Interviewer: The target is the Type I restriction modification DNA specificity protein from Fibrobacter sp. UWS1, possibly a single domain of it.

Target sequence: MAKNRVKLNMEMKKHKLGDIGEVRMCKRILKEETNTVSGIPFFKIGTFGDVADVFISRKKFEEYKAKYSYPKKGDVLISAAGTIGRTVVFNGEEAYFQDSNIVWIENDETKVVNALLYYAYKNVKWKVSNGSTILRLYNDDLRRTEIIVPADISVQKKIASVLSVPPKLNLENFNKANKGFRQVGWLAQ

Starting minibinder: MTLEEYVVELAKEEGSPGTVLRYAVAEAVLSVMKMMGIDPSTVPFDVDKVGERAEEVLEELEEEEE

In silico complex, binder last:
């Protein structure tokens, strides 16, 4: 009896990513505009999804955020070079991202919600092209990529709410764990 | 634990109303993931959210009886 009442509308729909929204990237940051000391974290392909090792000034950040494309909380960022297909959900904390190598779909969530898009990306086999000497996920190949999701947005939200992001190992969590271990070690000595 | 393992564990439990609803929710999510082509073993799930969804369904059924 209750089992029948939980049955979701299981109609599925295929979307090309280019039909979900426009591909966006941040404005290019020049090397001389970065520093290793302080400011707004600037993520390049090698630090994307981890801890930034270079920063930009708040002045540069505010200017570029106001003038150019910038992700909204929930947008799914994806690497187009290096470890191609690495995905991170933008959490809204102030950060800036390397142009062209880190991109996202400007998604109004009318067709696919970002929370589910993140999980749909995990099953994608990205087409990687060698335009010259370096392998990349080009914007046209990204736009042509197809995903299959529930047609009903409310079903998408329900599915995504049950799924969880895998626990991240990052410097803050690592430092907390090491601090706790060191405290126990000191006490034992 | 994977969602597939959780569905199996729920199937072994005696069918209290809460367990039946949790099973139905978990099985529906698993079915959709498979239709999306997602390998369920590669994606963790939130047991508490399964419970919350099951409670929402129960509340809906109780309201309909009034």
């Amino acid at each position: 009896m209750a089992k029948n009442r939980v049955k979701l509308n299981m109609e599925m729909k295929k979307h090309k990513l280019g039909d979900i929204g426009e591909v966006r990237m941040c404005k290019r940051i020049l090397k001389e505009e970065t520093n290793t000391v302080s400011g707004i974290p600037f993520f390049k392909i090698g630090t994307f999804g981890d801890v930034a090792d270079v920063f930009i000034s708040r002045k540069k950040f505010e200017e570029y955020k106001a003038k150019y494309s910038y992700p909204k909380k929930g947008d799914v960022l994806i690497s187009a070079a290096g470890t191609i297909g690495r995905t991170v959900v933008f959490n809204g904390e102030e950060a800036y991202f390397q142009d062209s190598n880190i991109v996202w779909i400007e998604n109004d969530e009318t067709k696919v919600v970002n929370a589910l898009l993140y999980y749909a990306y995990k099953n994608v086999k990205w087409k990687v092209s060698n335009g010259s000497t370096i392998l990349r996920l080009y914007n046209d190949d990204l736009r042509r990529t197809e995903i299959i999701v529930p047609a009903d947005i409310s079903v998408q939200k329900k599915i995504a709410s049950v799924l969880s992001v895998p626990p991240k190992l990052n410097l803050e969590n690592f430092n907390k764990a090491n601090k706790g271990f060191r405290q126990v070690g000191w006490l034992a000595q | 634990m994977t969602l597939e393992e959780y569905v199996v564990e729920l199937a072994k439990e005696e069918g209290s109303p809460g367990t039946v609803l949790r099973y139905a929710v978990a099985e529906a999510v698993l079915s959709v993931m498979k239709m999306m082509g997602i390998d369920p073993s590669t994606v963790p799930f939130d047991v508490d959210k399964v419970g919350e969804r099951a409670e929402e369904v129960l509340e809906e059924l109780e309201e309909e009886e009034e």

Designer: Every structure here, and every gain, loss or tie in binding, is a computational estimate rather than a measurement.

Interviewer: Is the E64D mutant a weaker or stronger partner for the target?

Designer: Apparently neither, by prediction. Glu64, in the binder's third helix, forms a salt bridge with the target's Arg5. Aspartate keeps the charge but is one carbon shorter and finds no lasting partner. That bridge seems to contribute little, and the starting design remains the template.

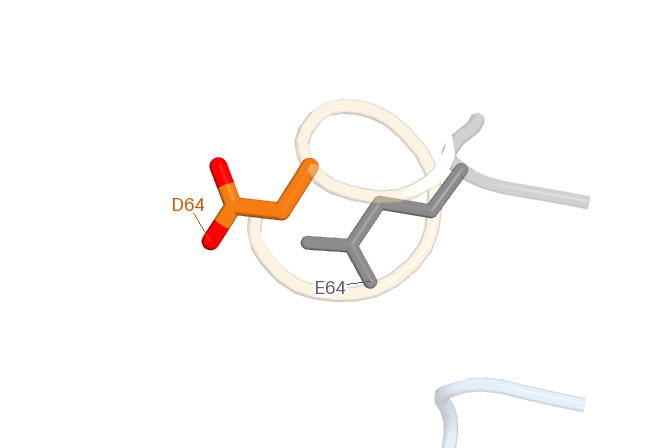
E64D, with the old binder laid onto the new pose and no target residue near enough to draw; close-ups show old side chains gray, new ones orange and target residues blue. These views use one predicted model apiece and draw its polar contacts as dashes; the description keeps to bonds found in a majority of the models.

Interviewer: Suppose D46E and R53K were present. Would this become a poorer binder?

Designer: Yes, a poorer one is predicted. In the template, the binder's loop residue Asp46 makes a backbone-to-backbone hydrogen bond with the target's Val162, while Arg53, in the third helix, rests against the target's Lys158. Both replacements preserve charge, yet the mutant cannot be placed reliably on the target, so I can't say which is responsible. Neither is kept.

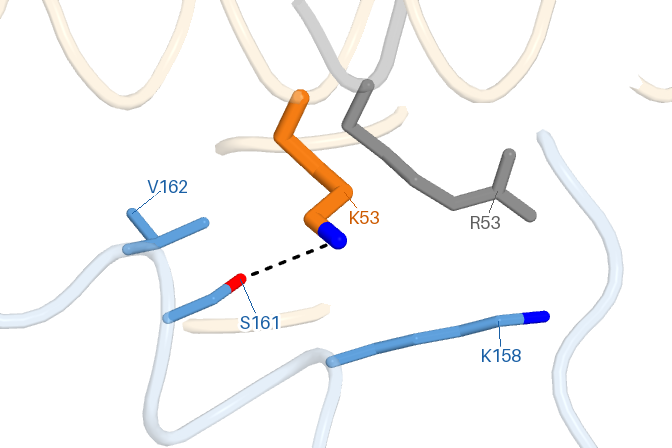
R53K beside the target's Lys158, Ser161 and Val162.

Interviewer: Say whether L21M with D46N hurts or helps binding.

Designer: It helps, in the model, and this mutant becomes the template. Leu21, in the binder's second helix, only grazes the target's Val6, and methionine has no consistent contact. Asn46 gives up the backbone bond to Val162 and just brushes the target's Pro166. The binder also shifts: its Val29 replaces its Val43 against the target's Leu163, and its Leu61 and Glu64 reach Lys158, the latter through a salt bridge. The benefit may come from that repositioning.

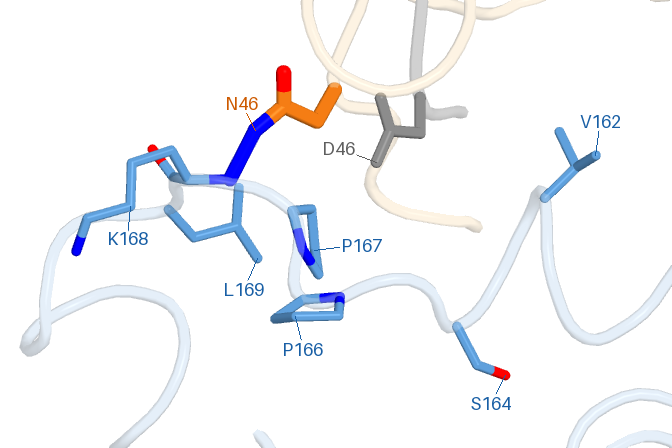
D46N near the target's Val162, Ser164, Pro166 and Lys168.

Interviewer: Do E14S and M36I together improve binding?

Designer: No, they make predicted binding far worse, leaving no trustworthy arrangement of the complex. The binder's Glu14 is a loop residue that only skims the target's Met1. Met36, in the second helix, nestles among the target's Leu116, Ala120, Val149 and Pro150. I suspect that shorter, branched isoleucine cannot fill that hydrophobic pocket as flexible methionine does, though the pair doesn't isolate it. The template stands.

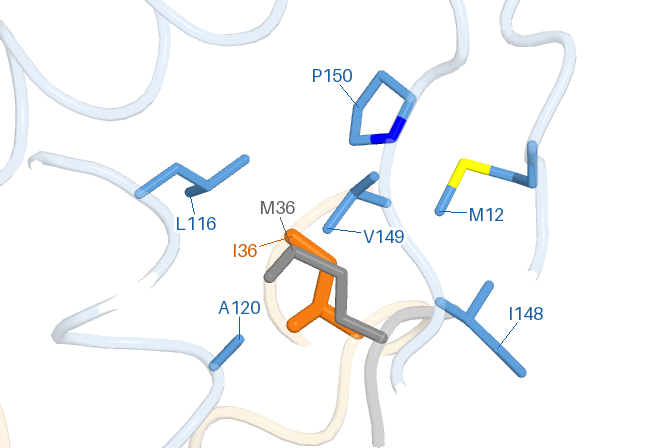
M36I among the target's Leu116, Ala120, Val149 and Pro150.

Interviewer: Is the mutant with V29M and I38L a weaker or stronger partner?

Designer: Much weaker, it appears from the prediction, which settles on no dependable binding mode. Val29, in the binder's second helix, fits against the target's Ile159, Val162 and Leu163, and the loop residue Ile38 lies on the target's Tyr119. Methionine might crowd the first site, or leucine might meet the ring at a poorer angle. Staying hydrophobic is evidently not enough, and both are dropped.

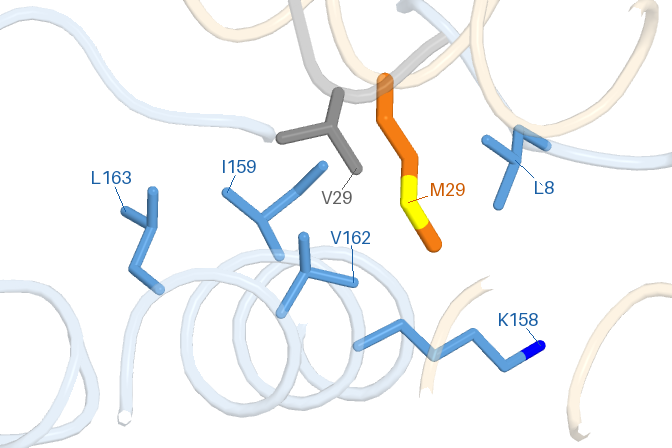
V29M facing the target's Ile159, Val162 and Leu163.

Interviewer: Suppose N46D restored the original aspartate. Would the binder be poorer?

Designer: No, it is expected to be about as good as before. The binder's residue 46 loses its light touch on Pro166, while its Val50 and Leu58 pick up the target's Val162 and Val6. This tie suggests that the earlier gain owes more to L21M than to asparagine, although Met21's own contacts don't explain why. The template keeps Asn46.

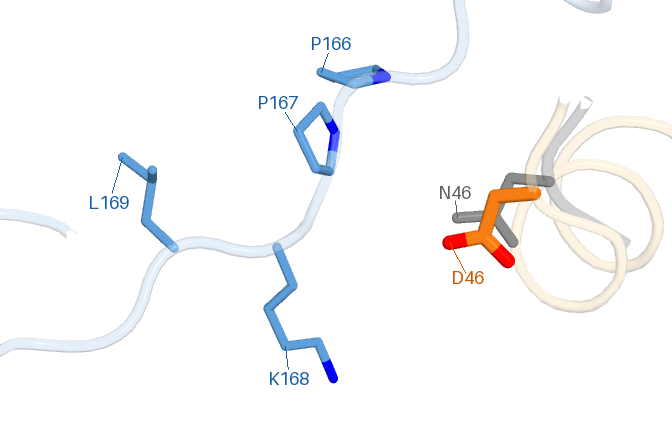
N46D near the target's Pro166, Pro167, Lys168 and Leu169.

Interviewer: Say whether E14R with E62R hurts or helps.

Designer: Neither, computationally. The binder's Glu14 only skims Met1, its Glu62 in the third helix has no regular partner, and neither arginine finds one. The binder moves, recovering the backbone bond from Asn46 to Val162 but losing contacts such as Met36 with Pro150. These positions probably tolerate charge reversal because they lie outside the main interface. The template is unchanged.

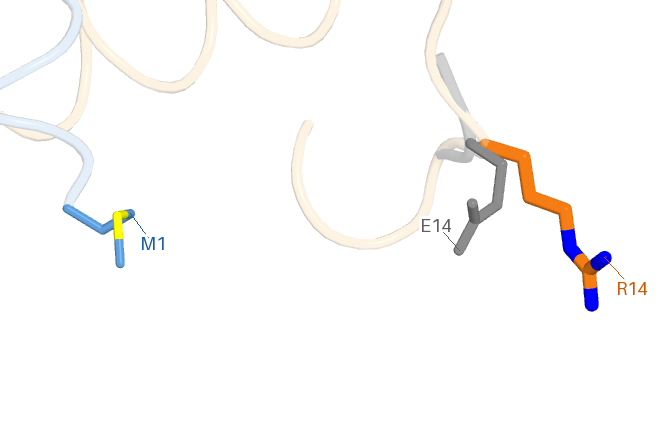
E14R with the target's Met1.

Interviewer: Do E13R and L61V improve binding?

Designer: Yes, according to the prediction, and both enter the template. The binder's loop residue Glu13 grazes Met1, whereas arginine holds no contact. In the third helix, Leu61 touches the target's Leu8 and Lys158, but the smaller valine lies against Arg5. As the binder resettles, its Met21 meets the target's Ala2, its Val43 takes Leu163 back from Val29, and Asn46 bonds to the Val162 backbone. Better seating of that loop could explain the gain, but I can't credit either replacement alone.

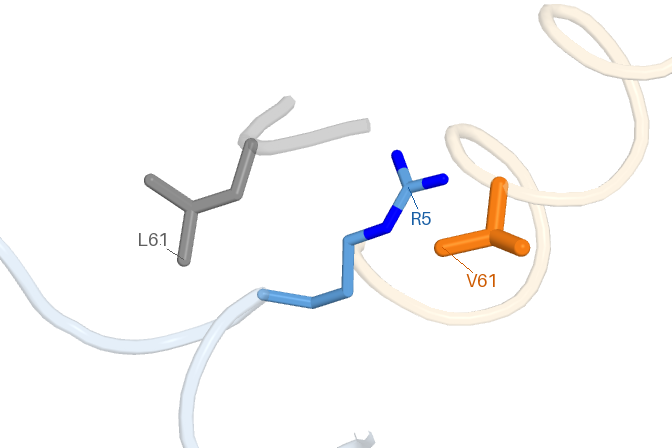
L61V beside the target's Arg5, with the old binder laid onto the new pose.

Interviewer: With M35Q and N46D, is the binder a weaker or stronger partner?

Designer: Weaker, the model suggests, so neither is adopted. Met35, in the binder's second helix, lies against the target's Met10 and Met12, while polar glutamine retains only Met12. In this template Asn46 hydrogen-bonds to the backbones of the target's Val162 and Ser164 and touches Pro166. Aspartate exchanges all that for contact with Lys168 as the binder shifts. N46D was neutral earlier, but asparagine now has more to lose, so either replacement could contribute.

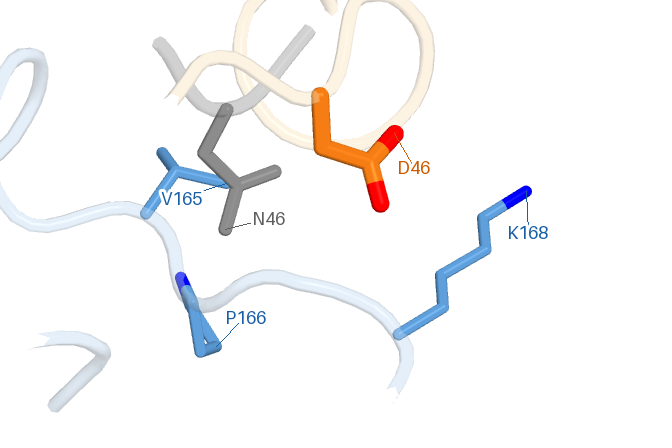
N46D near the target's Val165, Pro166 and Lys168, with the old binder laid onto the new pose.

Interviewer: Suppose Y23W and M35E were present. Would binding be poorer?

Designer: Yes, poorer in the calculation, and the template stays. Tyr23, in the binder's second helix, leans on the target's Lys3, a contact the bulkier tryptophan fails to hold. Glu35, like glutamine, keeps Met12 but loses Met10, and Asn46's bond to Ser164 also disappears. Both polar residues at 35 accompany a decline, which hints that the target's methionines prefer a nonpolar neighbor, though neither appears alone.

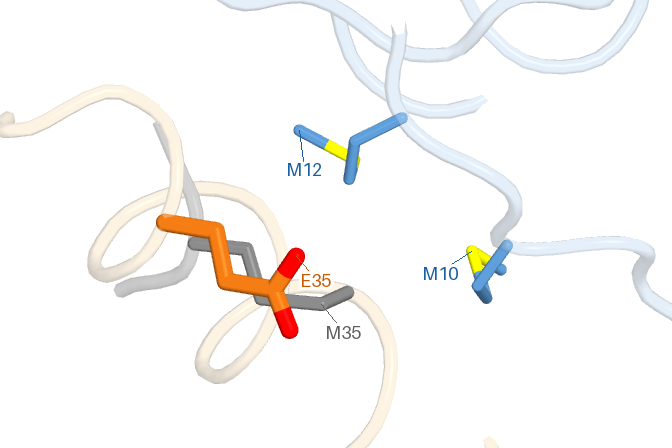
M35E beside the target's Met10 and Met12.

Interviewer: Say whether M33Y with I38V hurts or helps.

Designer: It hurts predicted binding badly, and no credible docking emerges. Met33, in the binder's second helix, contacts the target's Leu163, where a rigid tyrosine ring may be too bulky. Valine at 38 offers Tyr119 less surface than isoleucine does. Both mutants that alter Ile38 fare far worse, but each also changes a hydrophobic helix residue, so the cause stays uncertain. Neither replacement goes forward.

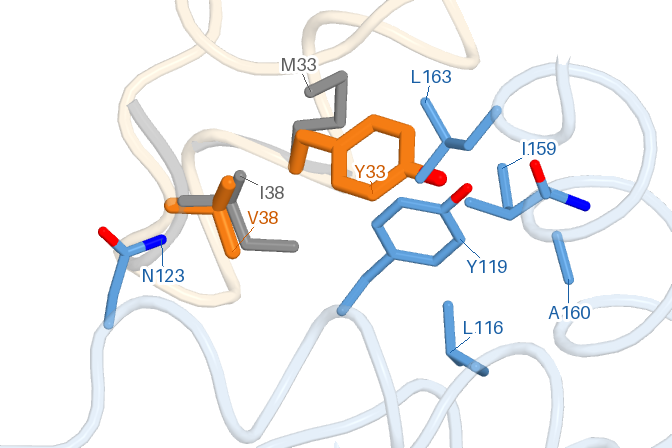
M33Y and I38V, laid onto the template's pose, near the target's Tyr119, Asn123, Ile159 and Leu163.

Interviewer: Does R53L improve binding?

Designer: Yes, the computed binding improves, and Leu53 joins the template. The binder's Arg53 rests against the target's Lys158, putting positive charges close together. Leucine keeps the contact without the charge, so it plausibly relieves repulsion while suiting the lysine's hydrocarbon stem. The binder's Ala28 also gains Met10. The gain comes despite lost contacts with the target's Ala2, Lys3 and Arg5, suggesting those matter less.

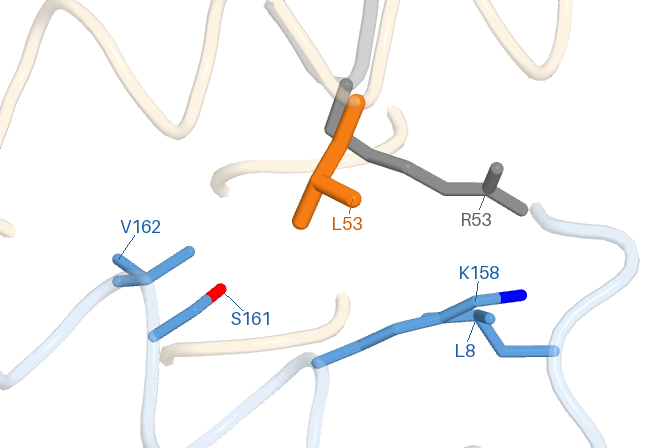
R53L with the target's Leu8, Lys158, Ser161 and Val162.

Interviewer: Is the F45V mutant a weaker or stronger partner?

Designer: Weaker, by this estimate. Phe45, in the binder's loop, lays its ring against the target's Val162, which valine can hardly reach. The neighboring Pro44 also loses the target's Val165. The binder's Met33 and Met35 pick up Tyr119 and Met10, apparently without compensating. The large side chain probably both covers Val162 and supports the loop, and the template retains it.

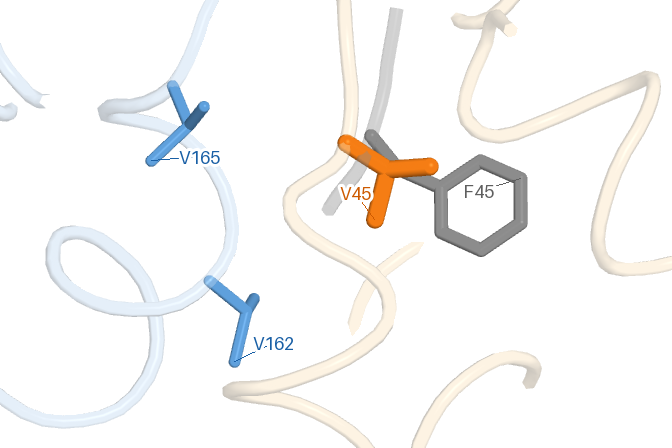
F45V near the target's Val162 and Val165.

Interviewer: Suppose V20S and V57L were present. Would this be a poorer binder?

Designer: No, it is modelled as about equally good. Neither valine, in the binder's second and third helices respectively, has a persistent target contact in the template. Ser20 brushes the target's Asn4, and the longer Leu57 reaches Leu8. An added hydrophobic contact brings no clear benefit in this pairing, so both valines stay.

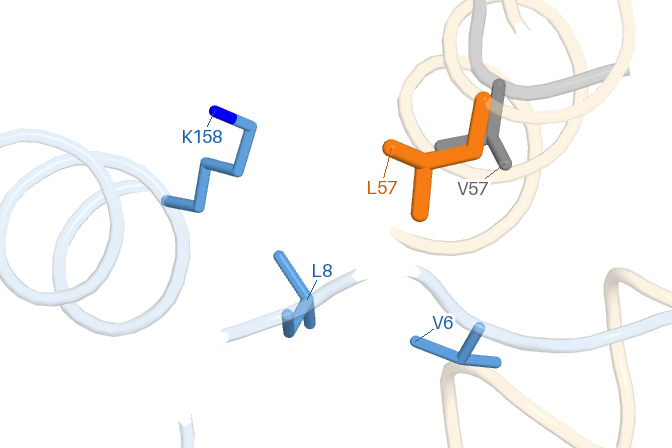
V57L near the target's Val6, Leu8 and Lys158.

Interviewer: Say whether V43P with L53Y hurts or helps.

Designer: It is predicted to hurt. The binder's loop residue Val43 spans the target's Tyr119 and Leu163, whereas proline keeps only Tyr119 and restricts the backbone. Tyr53 still lies against Lys158, and the binder's Glu56 gains a salt bridge to that lysine. Losing Leu163 is a plausible cause, although tyrosine's bulk may also count. The template keeps Val43 and Leu53.

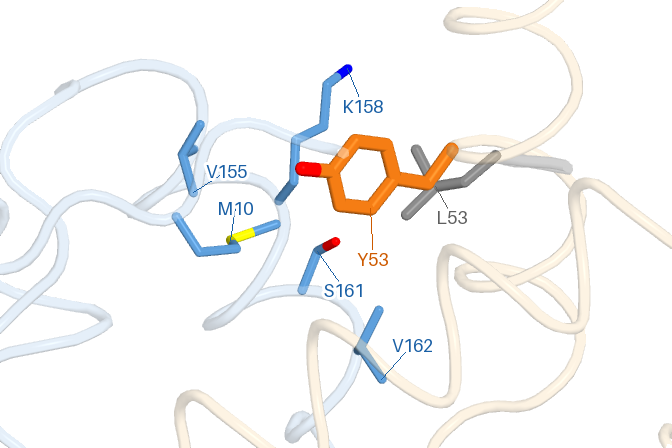
L53Y with the target's Val155, Lys158, Ser161 and Val162.

Interviewer: Does G37R improve binding?

Designer: No, the predicted effect is roughly neutral. The binder's Gly37, in the loop after the second helix, only grazes the target's Asn123, and arginine does no more. The long side chain presumably points into solvent, and it isn't kept.

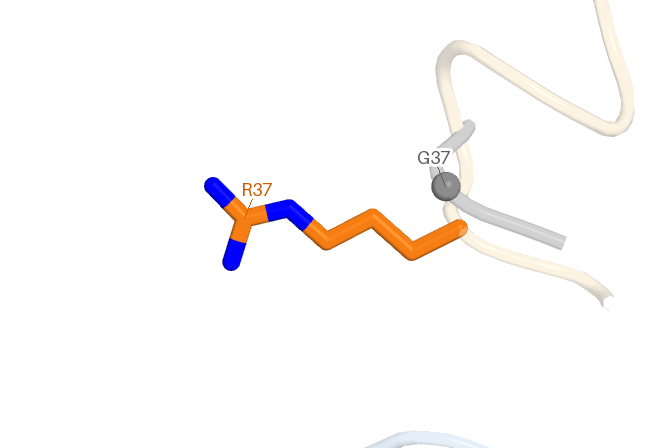
G37R, with no target residue close enough to draw.

Interviewer: Which design is best overall?

Designer: The template carrying E13R, L21M, D46N, R53L and L61V. Its modelled interface is confident, and its predicted binding is far better than the starting design's.

Final sequence: MTLEEYVVELAKREGSPGTVMRYAVAEAVLSVMKMMGIDPSTVPFNVDKVGELAEEVLEEVEEEEE

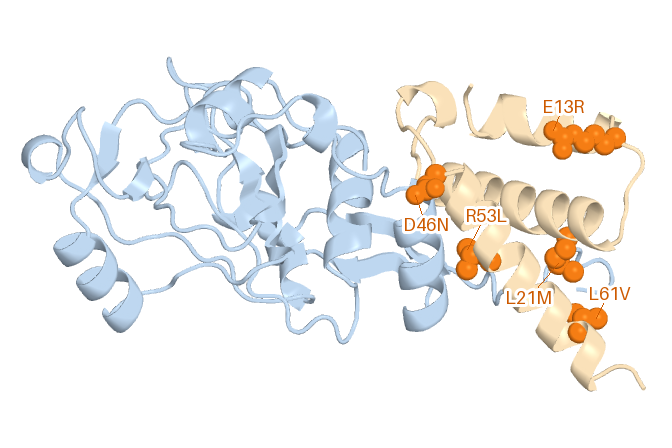
The final complex, with the target pale blue, the binder pale orange and side chains that differ from the start as orange spheres.

Interviewer: What does this target want from a binder?

Designer: The predictions favor a closely fitted hydrophobic face. On the binder's second helix, that means compact Val29 and Val32 against the target's Ile159, Met33 on Leu163, Met35 by Met12, and flexible Met36 in the pocket of Leu116, Ala120 and Val149. In the following loop, they favor Ile38 and Val43 on Tyr119, a large Phe45 over Val162, and a backbone at 46 positioned to hydrogen-bond with Val162. At 53, they favor uncharged leucine beside Lys158.

They disfavor positive charge at 53 and a small side chain at 45, the clearest lessons because single replacements show them. More tentatively, from paired replacements, they argue against polar residues at 35, proline at 43, and reshaping 29, 33, 36 or 38, even with other hydrophobic residues. The binder's positions 14, 37, 62 and 64 look tolerant, but the replacements tried there offer no predicted gain.